User: What is the target, and where does the binder sit?

Expert: The target is a glutathione peroxidase, from an enzyme family that reduces peroxides. The site spans two helices and nearby loops, with nonpolar side chains among charged ones. All structures and binding outcomes here are computed, not measured.

User: Here is the target: MPTLPPLKVKRADGSQMDLAECRGKLLLLVNTASECGYTRQYAGLQELHEMFGPDRLVVLAFPCNQFGNQEPGSEAEIAAFCESRFAIRFPLMAKVDVNGPDADPLWRWLTLADSEWPQPVKWNFTKFLLDRQGRLVKRYEPVVEPWEIAEDIRALLPAR

And the starting minibinder, our first running best: RKLDREAERKFQRLLFRAGFRALRANDGFDPGDVDDFFEYVRKFVKALRKTFGDPDDPVTRFAAKFVARFRERIRRRDRRR

Here is the predicted structure of the unmutated complex.
């Protein structure tokens, strides 16, 4: 299984995050939108962050407007929405493309990580779980709610 | 008689939500308490699969017993801290 390469991602405030900072922790990477039927899943993502983070799990939300134009706002508007509606405490990233020629390098890697051909993201709130070594363990379709992922997260953590 | 997959999923959801509330109400998510929660969930689900045949809303009844036991375990651990 391929390991996450050295990549940096941009936060909503424009600062860079080096994904090497997440070594030894699980990563849950989610493409998100503010105007989707699944937007309520932010609450469940925050629950995972509270239960396991920040020491054992890092949840990263990547706003994306490629599905139904359901993320039209600026980074500032998206951040305000996430704070006011869901009190999100995990990192919110800058808006990205997840598919196509302008896809963010991380998302390009994610869609190829366990296949010889691209497996495009299909909709908002697709989740990718990486283990503590940065290997893609599982991809979750949008209908899978965050609480359903919690047991998989626990199973990948050492006891204690 | 075995619990079907839909009823088991409903049971797991009830346990997760009750456990999350109990952990949060007990001033945080100590890793040991979180680990204990998932161990209790695993034990209850295993017992439910092996012994369960009660037709009267058994998922809710077992969930209530689990929640009560889990809350008491957290209270005892907190008093020792």

Which is predicted to bind more strongly, F20L+R24Q or the running best?

Expert: The running best, by far. In its first helix, Phe20 lies against target Glu47, Glu50 and Met51, and Arg24 forms a salt bridge with Glu50. Leucine offers less surface and glutamine has no charge, so either swap could explain why the mutant has no reliable pose.

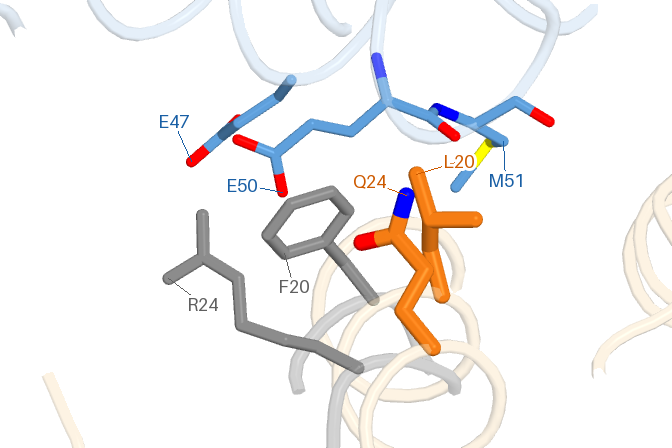
F20L+R24Q overlaid on the earlier pose near target Glu47, Glu50 and Met51, with old side chains gray, new ones orange and target residues blue. In every panel, a dashed line is a polar contact in that particular model; the text counts only contacts that most of the models share.

User: Does F16M+F20Y increase predicted binding, decrease it or leave it unchanged?

Expert: Predicted binding decreases sharply. Binder Phe16 nestles against target Met51, Trp147 and Ala150. Methionine replaces that rigid ring with a flexible chain, while tyrosine adds a hydroxyl at position 20. Either may disturb the fit, and no dependable pose emerges.

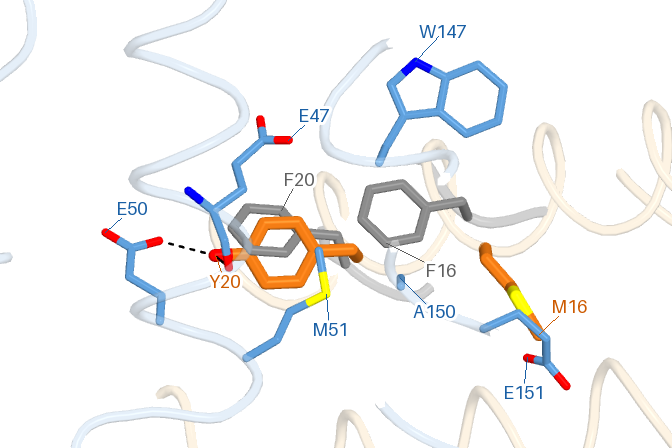
F16M+F20Y beside target Glu47, Glu50, Met51 and Trp147.

User: What is the expected outcome of F29Y+D35N?

Expert: Much weaker predicted binding, with placement uncertain. Phe29, in a binder loop, rests on target Glu50 and Met51. Asp35, in the second helix, pairs with target Arg154 and hydrogen-bonds to the Arg160 backbone. Asparagine keeps the shape but cannot make a salt bridge, though the added hydroxyl at 29 may also matter.

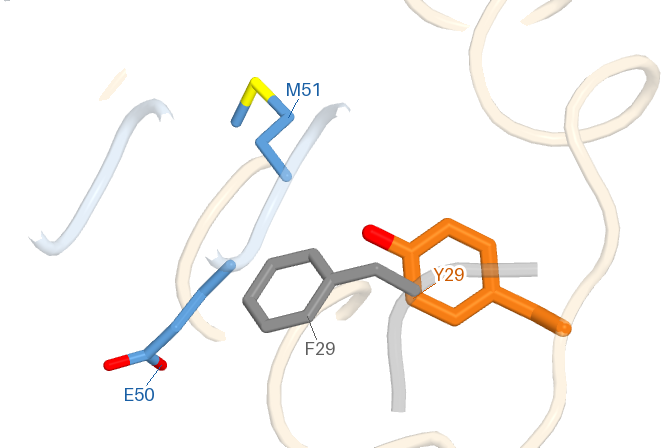
F29Y overlaid on the earlier pose near target Glu50 and Met51.

User: Is L23I+F38Y expected to bind more tightly than the running best?

Expert: No, far less tightly in the prediction, with no convincing pose. Binder Leu23 only grazes target Met51, whereas Phe38 sits among target Met51, Phe52, Ala150, Glu151 and Arg154. A hydroxyl may crowd that spot, but isoleucine's branching could also strain the first helix.

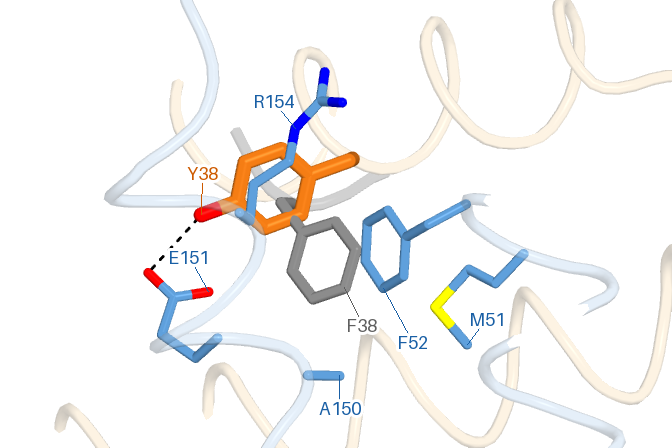
F38Y among target Met51, Phe52, Ala150, Glu151 and Arg154.

User: Does D27N+R81Q improve on the running best?

Expert: Yes, predicted binding improves, and this mutant becomes the running best. Binder position 27 ends the first helix and 81 ends the chain. Both lose a charge, but neither touches the target consistently before or after, so contacts don't explain the gain.

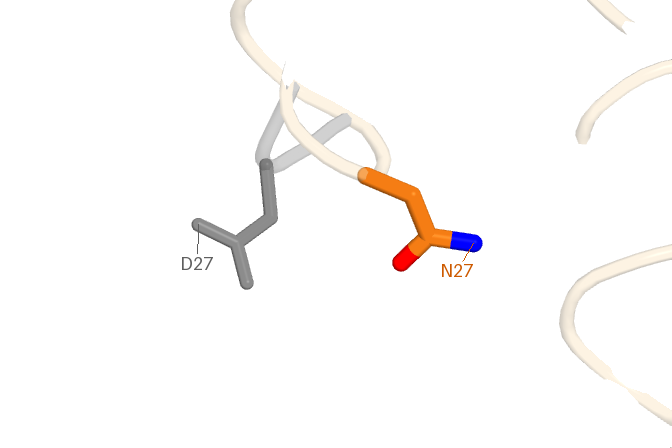
D27N, with no target residue near enough to draw.

User: Rank R17E+D35T against the running best.

Expert: The running best is predicted to be much stronger, and the mutant has no trustworthy pose. Binder Arg17 pairs with target Glu47, and Asp35 now pairs with target Arg56 and Arg154. Glutamate would put like charges together at the first site, and threonine removes the complementary charge at the second.

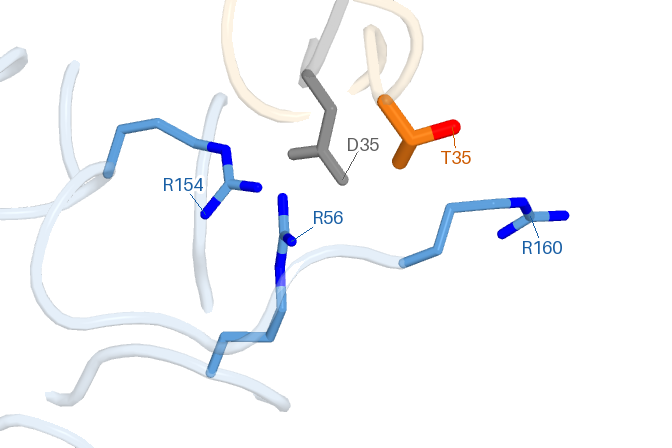
D35T overlaid on the earlier pose near target Arg56, Arg154 and Arg160.

User: How would you classify the effect of F20N+F29Y?

Expert: As a large predicted decrease, leaving the pose unresolved. Both binder phenylalanines cover target Glu50 and Met51. Small, polar asparagine and a hydroxyl-bearing ring plausibly make a poorer cover for the greasy methionine.

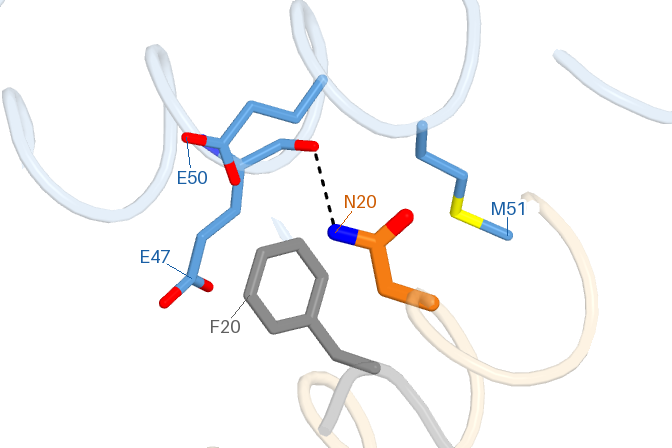
F20N beside target Glu47, Glu50 and Met51.

User: What should I expect from F20I+F29W+F38W+R42E?

Expert: Binding is expected to diminish greatly. Three binder rings around target Met51 change at once, one shrinking and two growing. Binder Arg42, which brushes target Glu151, also turns negative. Poor fit and repulsion are both plausible, but no reliable pose is available to separate them.

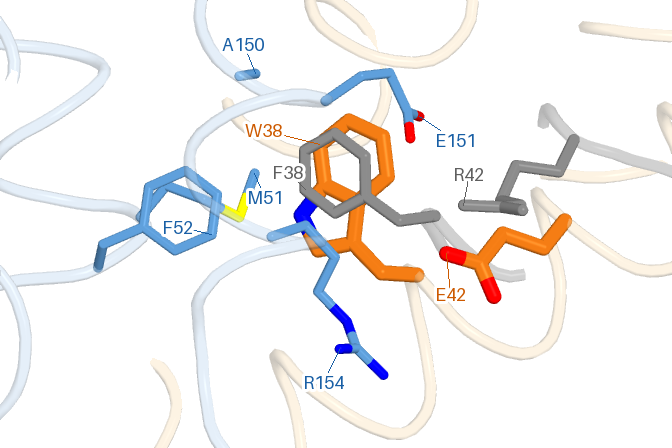
F38W+R42E near target Met51, Phe52, Glu151 and Arg154.

User: Is R13D+F20K+F29R+F37V predicted to be a tighter binder than the running best?

Expert: No, it is modelled as far weaker, with no clear placement. Binder Arg13 lies on target Trp147, which short aspartate would struggle to cover. Binder Phe20, Phe29 and Phe37 all touch target Met51, and two charged chains and a small valine probably dismantle that nonpolar enclosure.

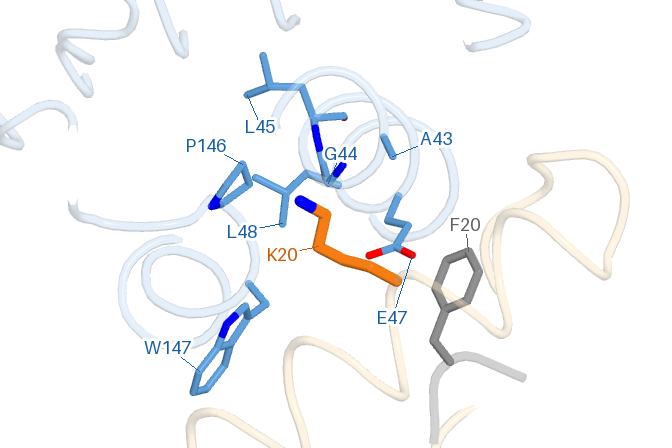
F20K overlaid on the earlier pose near target Gly44, Glu47, Leu48 and Trp147.

User: Is modelled binding improved with Q12D+F16L+R17M+D35M?

Expert: No, predicted binding falls steeply and the pose becomes uncertain. Binder Gln12 and Phe16 both lean on target Trp147, and their replacements are smaller. The methionines cannot reproduce the binder's salt bridges from Arg17 to target Glu47 or from Asp35 to target Arg56 and Arg154. Any of these losses could contribute.

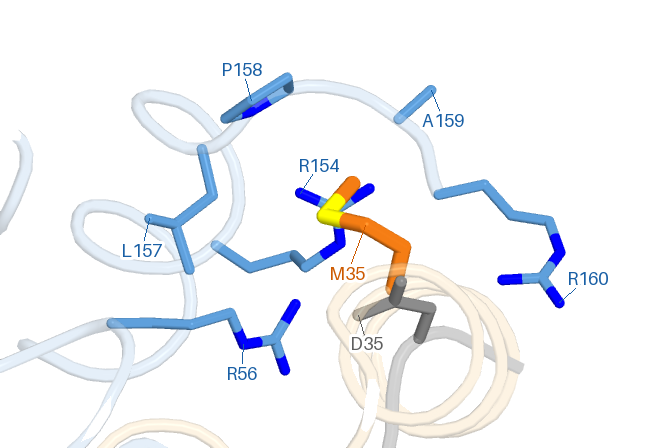
D35M overlaid on the earlier pose near target Arg56, Arg154 and Arg160.

User: Which is predicted to bind more strongly, F38V+V41F or the running best?

Expert: The mutant is modelled as stronger and becomes the running best. In the second helix, Val38 still touches target Ala150 and Arg154 but gives up the old ring's contacts with Met51, Phe52 and Glu151. One turn along, Phe41 reaches target Trp147, where valine had no lasting contact. The smaller residue may make room for the new ring, though neither swap appears alone.

Elsewhere, binder Arg9 gains a hydrogen bond to the target's Val143 backbone, while binder Arg17 and Arg42 settle against target Glu47 and Glu151, respectively.

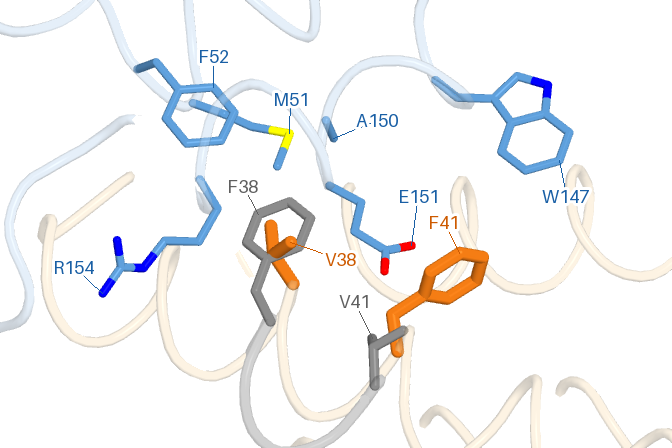
F38V+V41F near target Phe52, Trp147, Ala150 and Arg154.

User: Is computed binding increased, decreased or unchanged by R9K+Q12L+R42G+A63K?

Expert: Increased, according to the prediction, so these swaps carry forward. Binder Leu12 stays on target Trp147, and its nonpolar chain may suit that ring better than glutamine. Binder Lys9 keeps the hydrogen bond to target Val143 and the salt bridge to Glu148, but leaves Trp147 and touches Glu145 without the former salt bridge.

Binder Gly42 only skims target Glu151, position 63 in the third helix stays clear of the target, and binder Arg13 comes near the like-charged target Arg40. No single swap can take the credit.

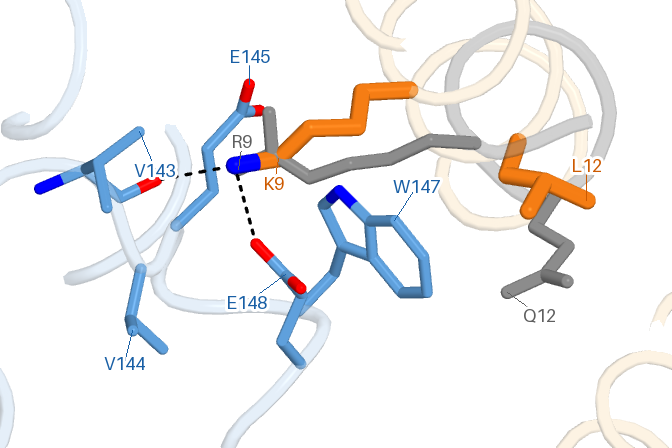
R9K+Q12L beside target Val143, Glu145, Trp147 and Glu148.

User: What is the likely outcome of R13K+D35N+V38H+V45A?

Expert: Much poorer predicted binding, without a credible pose. Binder Arg13 lies on target Trp147 and pairs with Glu145, and lysine keeps its charge but not its flat end. Binder Asp35 loses the charge that pairs with target Arg56. Histidine puts a polar ring where binder Val38 now meets target Phe52 and Ala150, and alanine trims binder Val45, which just reaches Trp147. The cause could be any of them.

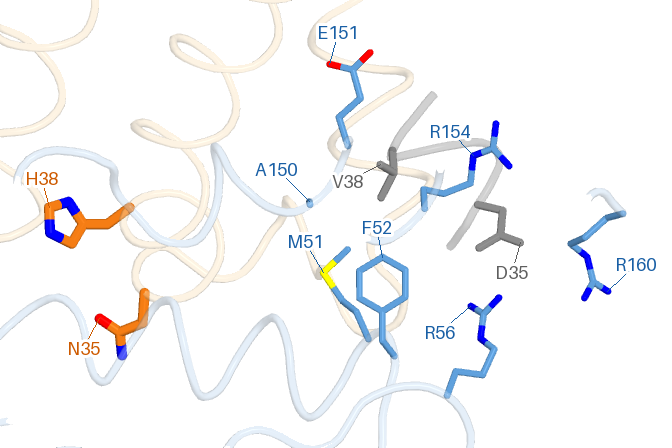
D35N+V38H overlaid on the earlier pose near target Phe52, Arg56, Ala150 and Arg154.

User: Is F16S+G42K expected to bind more tightly than the running best?

Expert: No, it is predicted to bind far less tightly and has no settled pose. Serine would leave a gap where binder Phe16 joins target Met51, Trp147 and Ala150. That seems the likelier cause, since earlier designs accommodate a long, positive side chain at binder position 42.

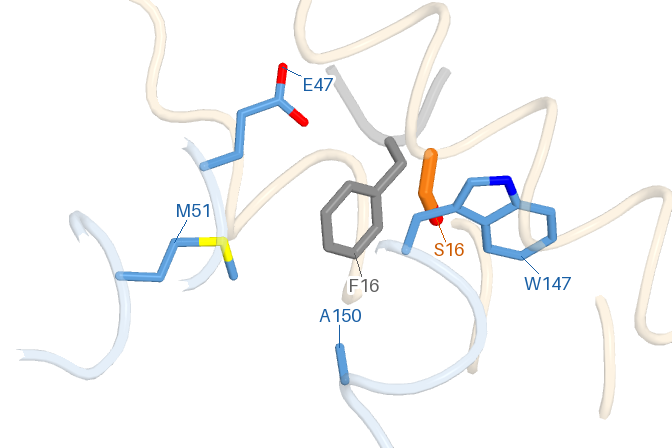
F16S overlaid on the earlier pose near target Met51, Trp147 and Ala150.

User: Compared with the running best, does R13M+L23Y improve predicted binding?

Expert: No, computed binding declines sharply, with placement in doubt. Methionine might still cover target Trp147, but cannot keep binder Arg13's salt bridge to target Glu145. Tyrosine also adds bulk where binder Leu23 lightly touches target Met51. Relieving the like-charge approach to target Arg40 apparently doesn't compensate.

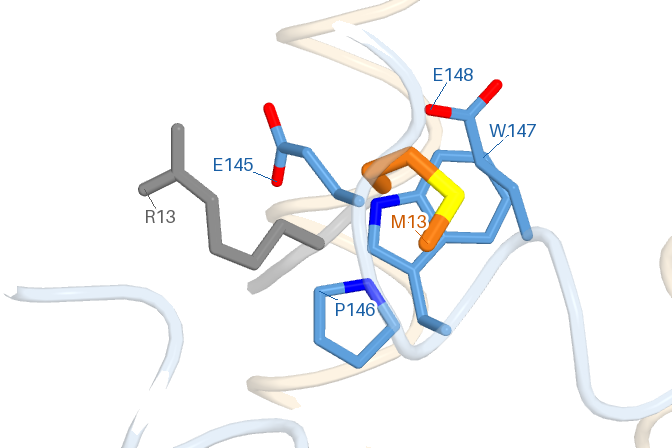
R13M overlaid on the earlier pose near target Glu145, Trp147 and Glu148.

User: Rank D35S+G42N against the running best.

Expert: The running best looks far stronger in the prediction, and the mutant cannot be placed reliably. Binder Asp35 pairs with target Arg56 and lies against Arg154 and Arg160, a positive cluster that short, neutral serine would complement poorly. Binder Gly42 hardly meets target Glu151, so I suspect position 35 more.

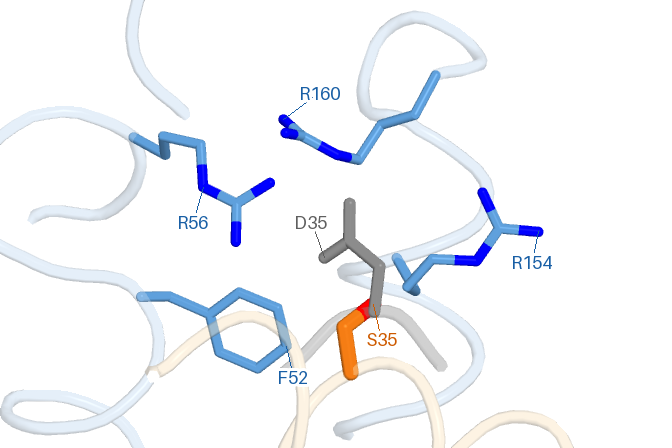
D35S overlaid on the earlier pose near target Arg56, Arg154 and Arg160.

User: Classify the effect of G32E+R77Y.

Expert: Predicted binding is essentially unchanged, and the running best stays. Binder position 32 only brushes target Arg160 as either glycine or glutamate, so the added charge seems to find no firm partner. Position 77, in the third helix, has no stable target contact either way.

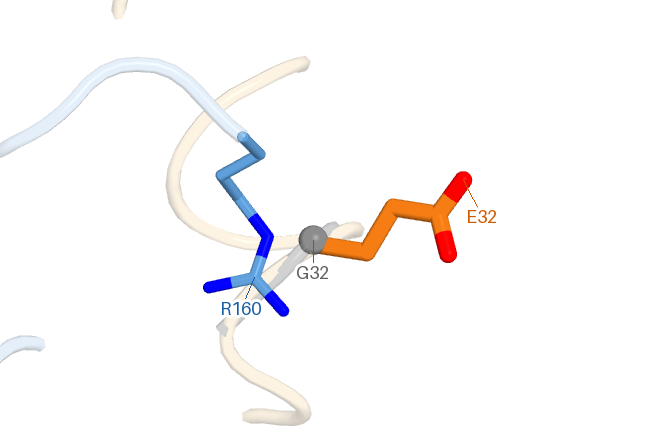
G32E near target Arg160.

User: What is the expected outcome of K9R+P31K+V34I+D35W?

Expert: Binding is expected to be much weaker, although a pose is still predicted. Binder Arg9 keeps its bonds to target Val143 and Glu148. Binder position 31 shifts from target Arg160 to Arg56, placing lysine by another positive residue, and Ile34 keeps target Met51 but loses Phe52.

Binder Trp35 gives up the salt bridge to target Arg56, instead making a backbone hydrogen bond with Arg154 and spreading across it, Leu157, Pro158 and Ala159. Binder Glu39 also reaches Arg154, but Phe29 and Phe37 both leave Met51. The new edge contacts seem not to repay those losses.

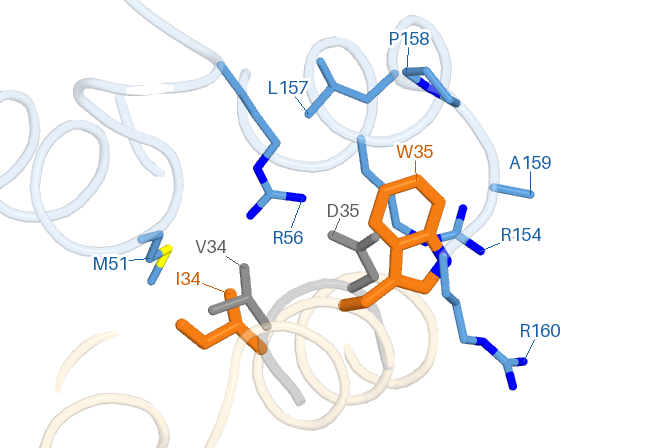
V34I+D35W near target Met51, Arg56, Arg154 and Pro158.

User: Which design is best overall?

Expert: The one carrying R9K+Q12L+D27N+F38V+V41F+R42G+A63K+R81Q. It is predicted to bind far better than the start, with a confidently modelled interface.

Its sequence is: RKLDREAEKKFLRLLFRAGFRALRANNGFDPGDVDDFVEYFGKFVKALRKTFGDPDDPVTRFKAKFVARFRERIRRRDRRQ

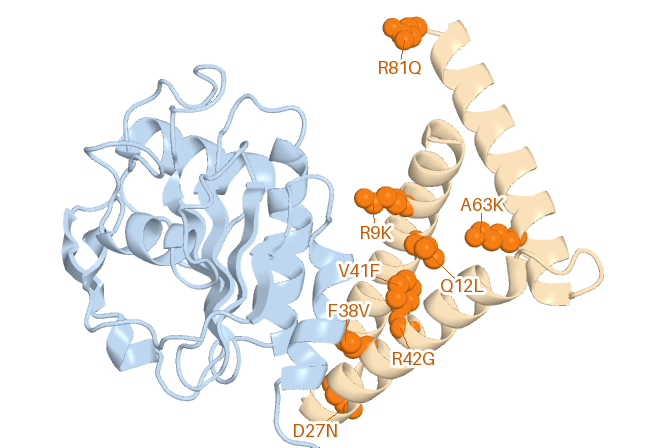
The final complex, with the target pale blue, the binder pale orange and side chains that differ from the start as orange spheres.

User: What does this target want from a binder?

Expert: The predictions favor nonpolar cover for target Met51 and Trp147. Binder Phe20, Phe29, Val34 and Phe37 surround the methionine, Leu12 and Phe41 meet the tryptophan, and Phe16 spans both. A small valine at 38, against target Phe52 and Ala150, is favored together with the ring at 41.

Around that core, they favor complementary charges. Binder Lys9, Arg13, Arg17 and Lys46 pair with target Glu148, Glu145, Glu47 and Glu151, respectively, while binder Asp35 faces the target's arginine cluster.

They argue against replacing the phenylalanines at binder positions 16, 20 and 29, even with similar residues, removing the charge at 17 or 35, replacing Arg13, or putting a bulkier or more polar ring at 38. Every mutant combines swaps, so these preferences for individual positions remain inferences.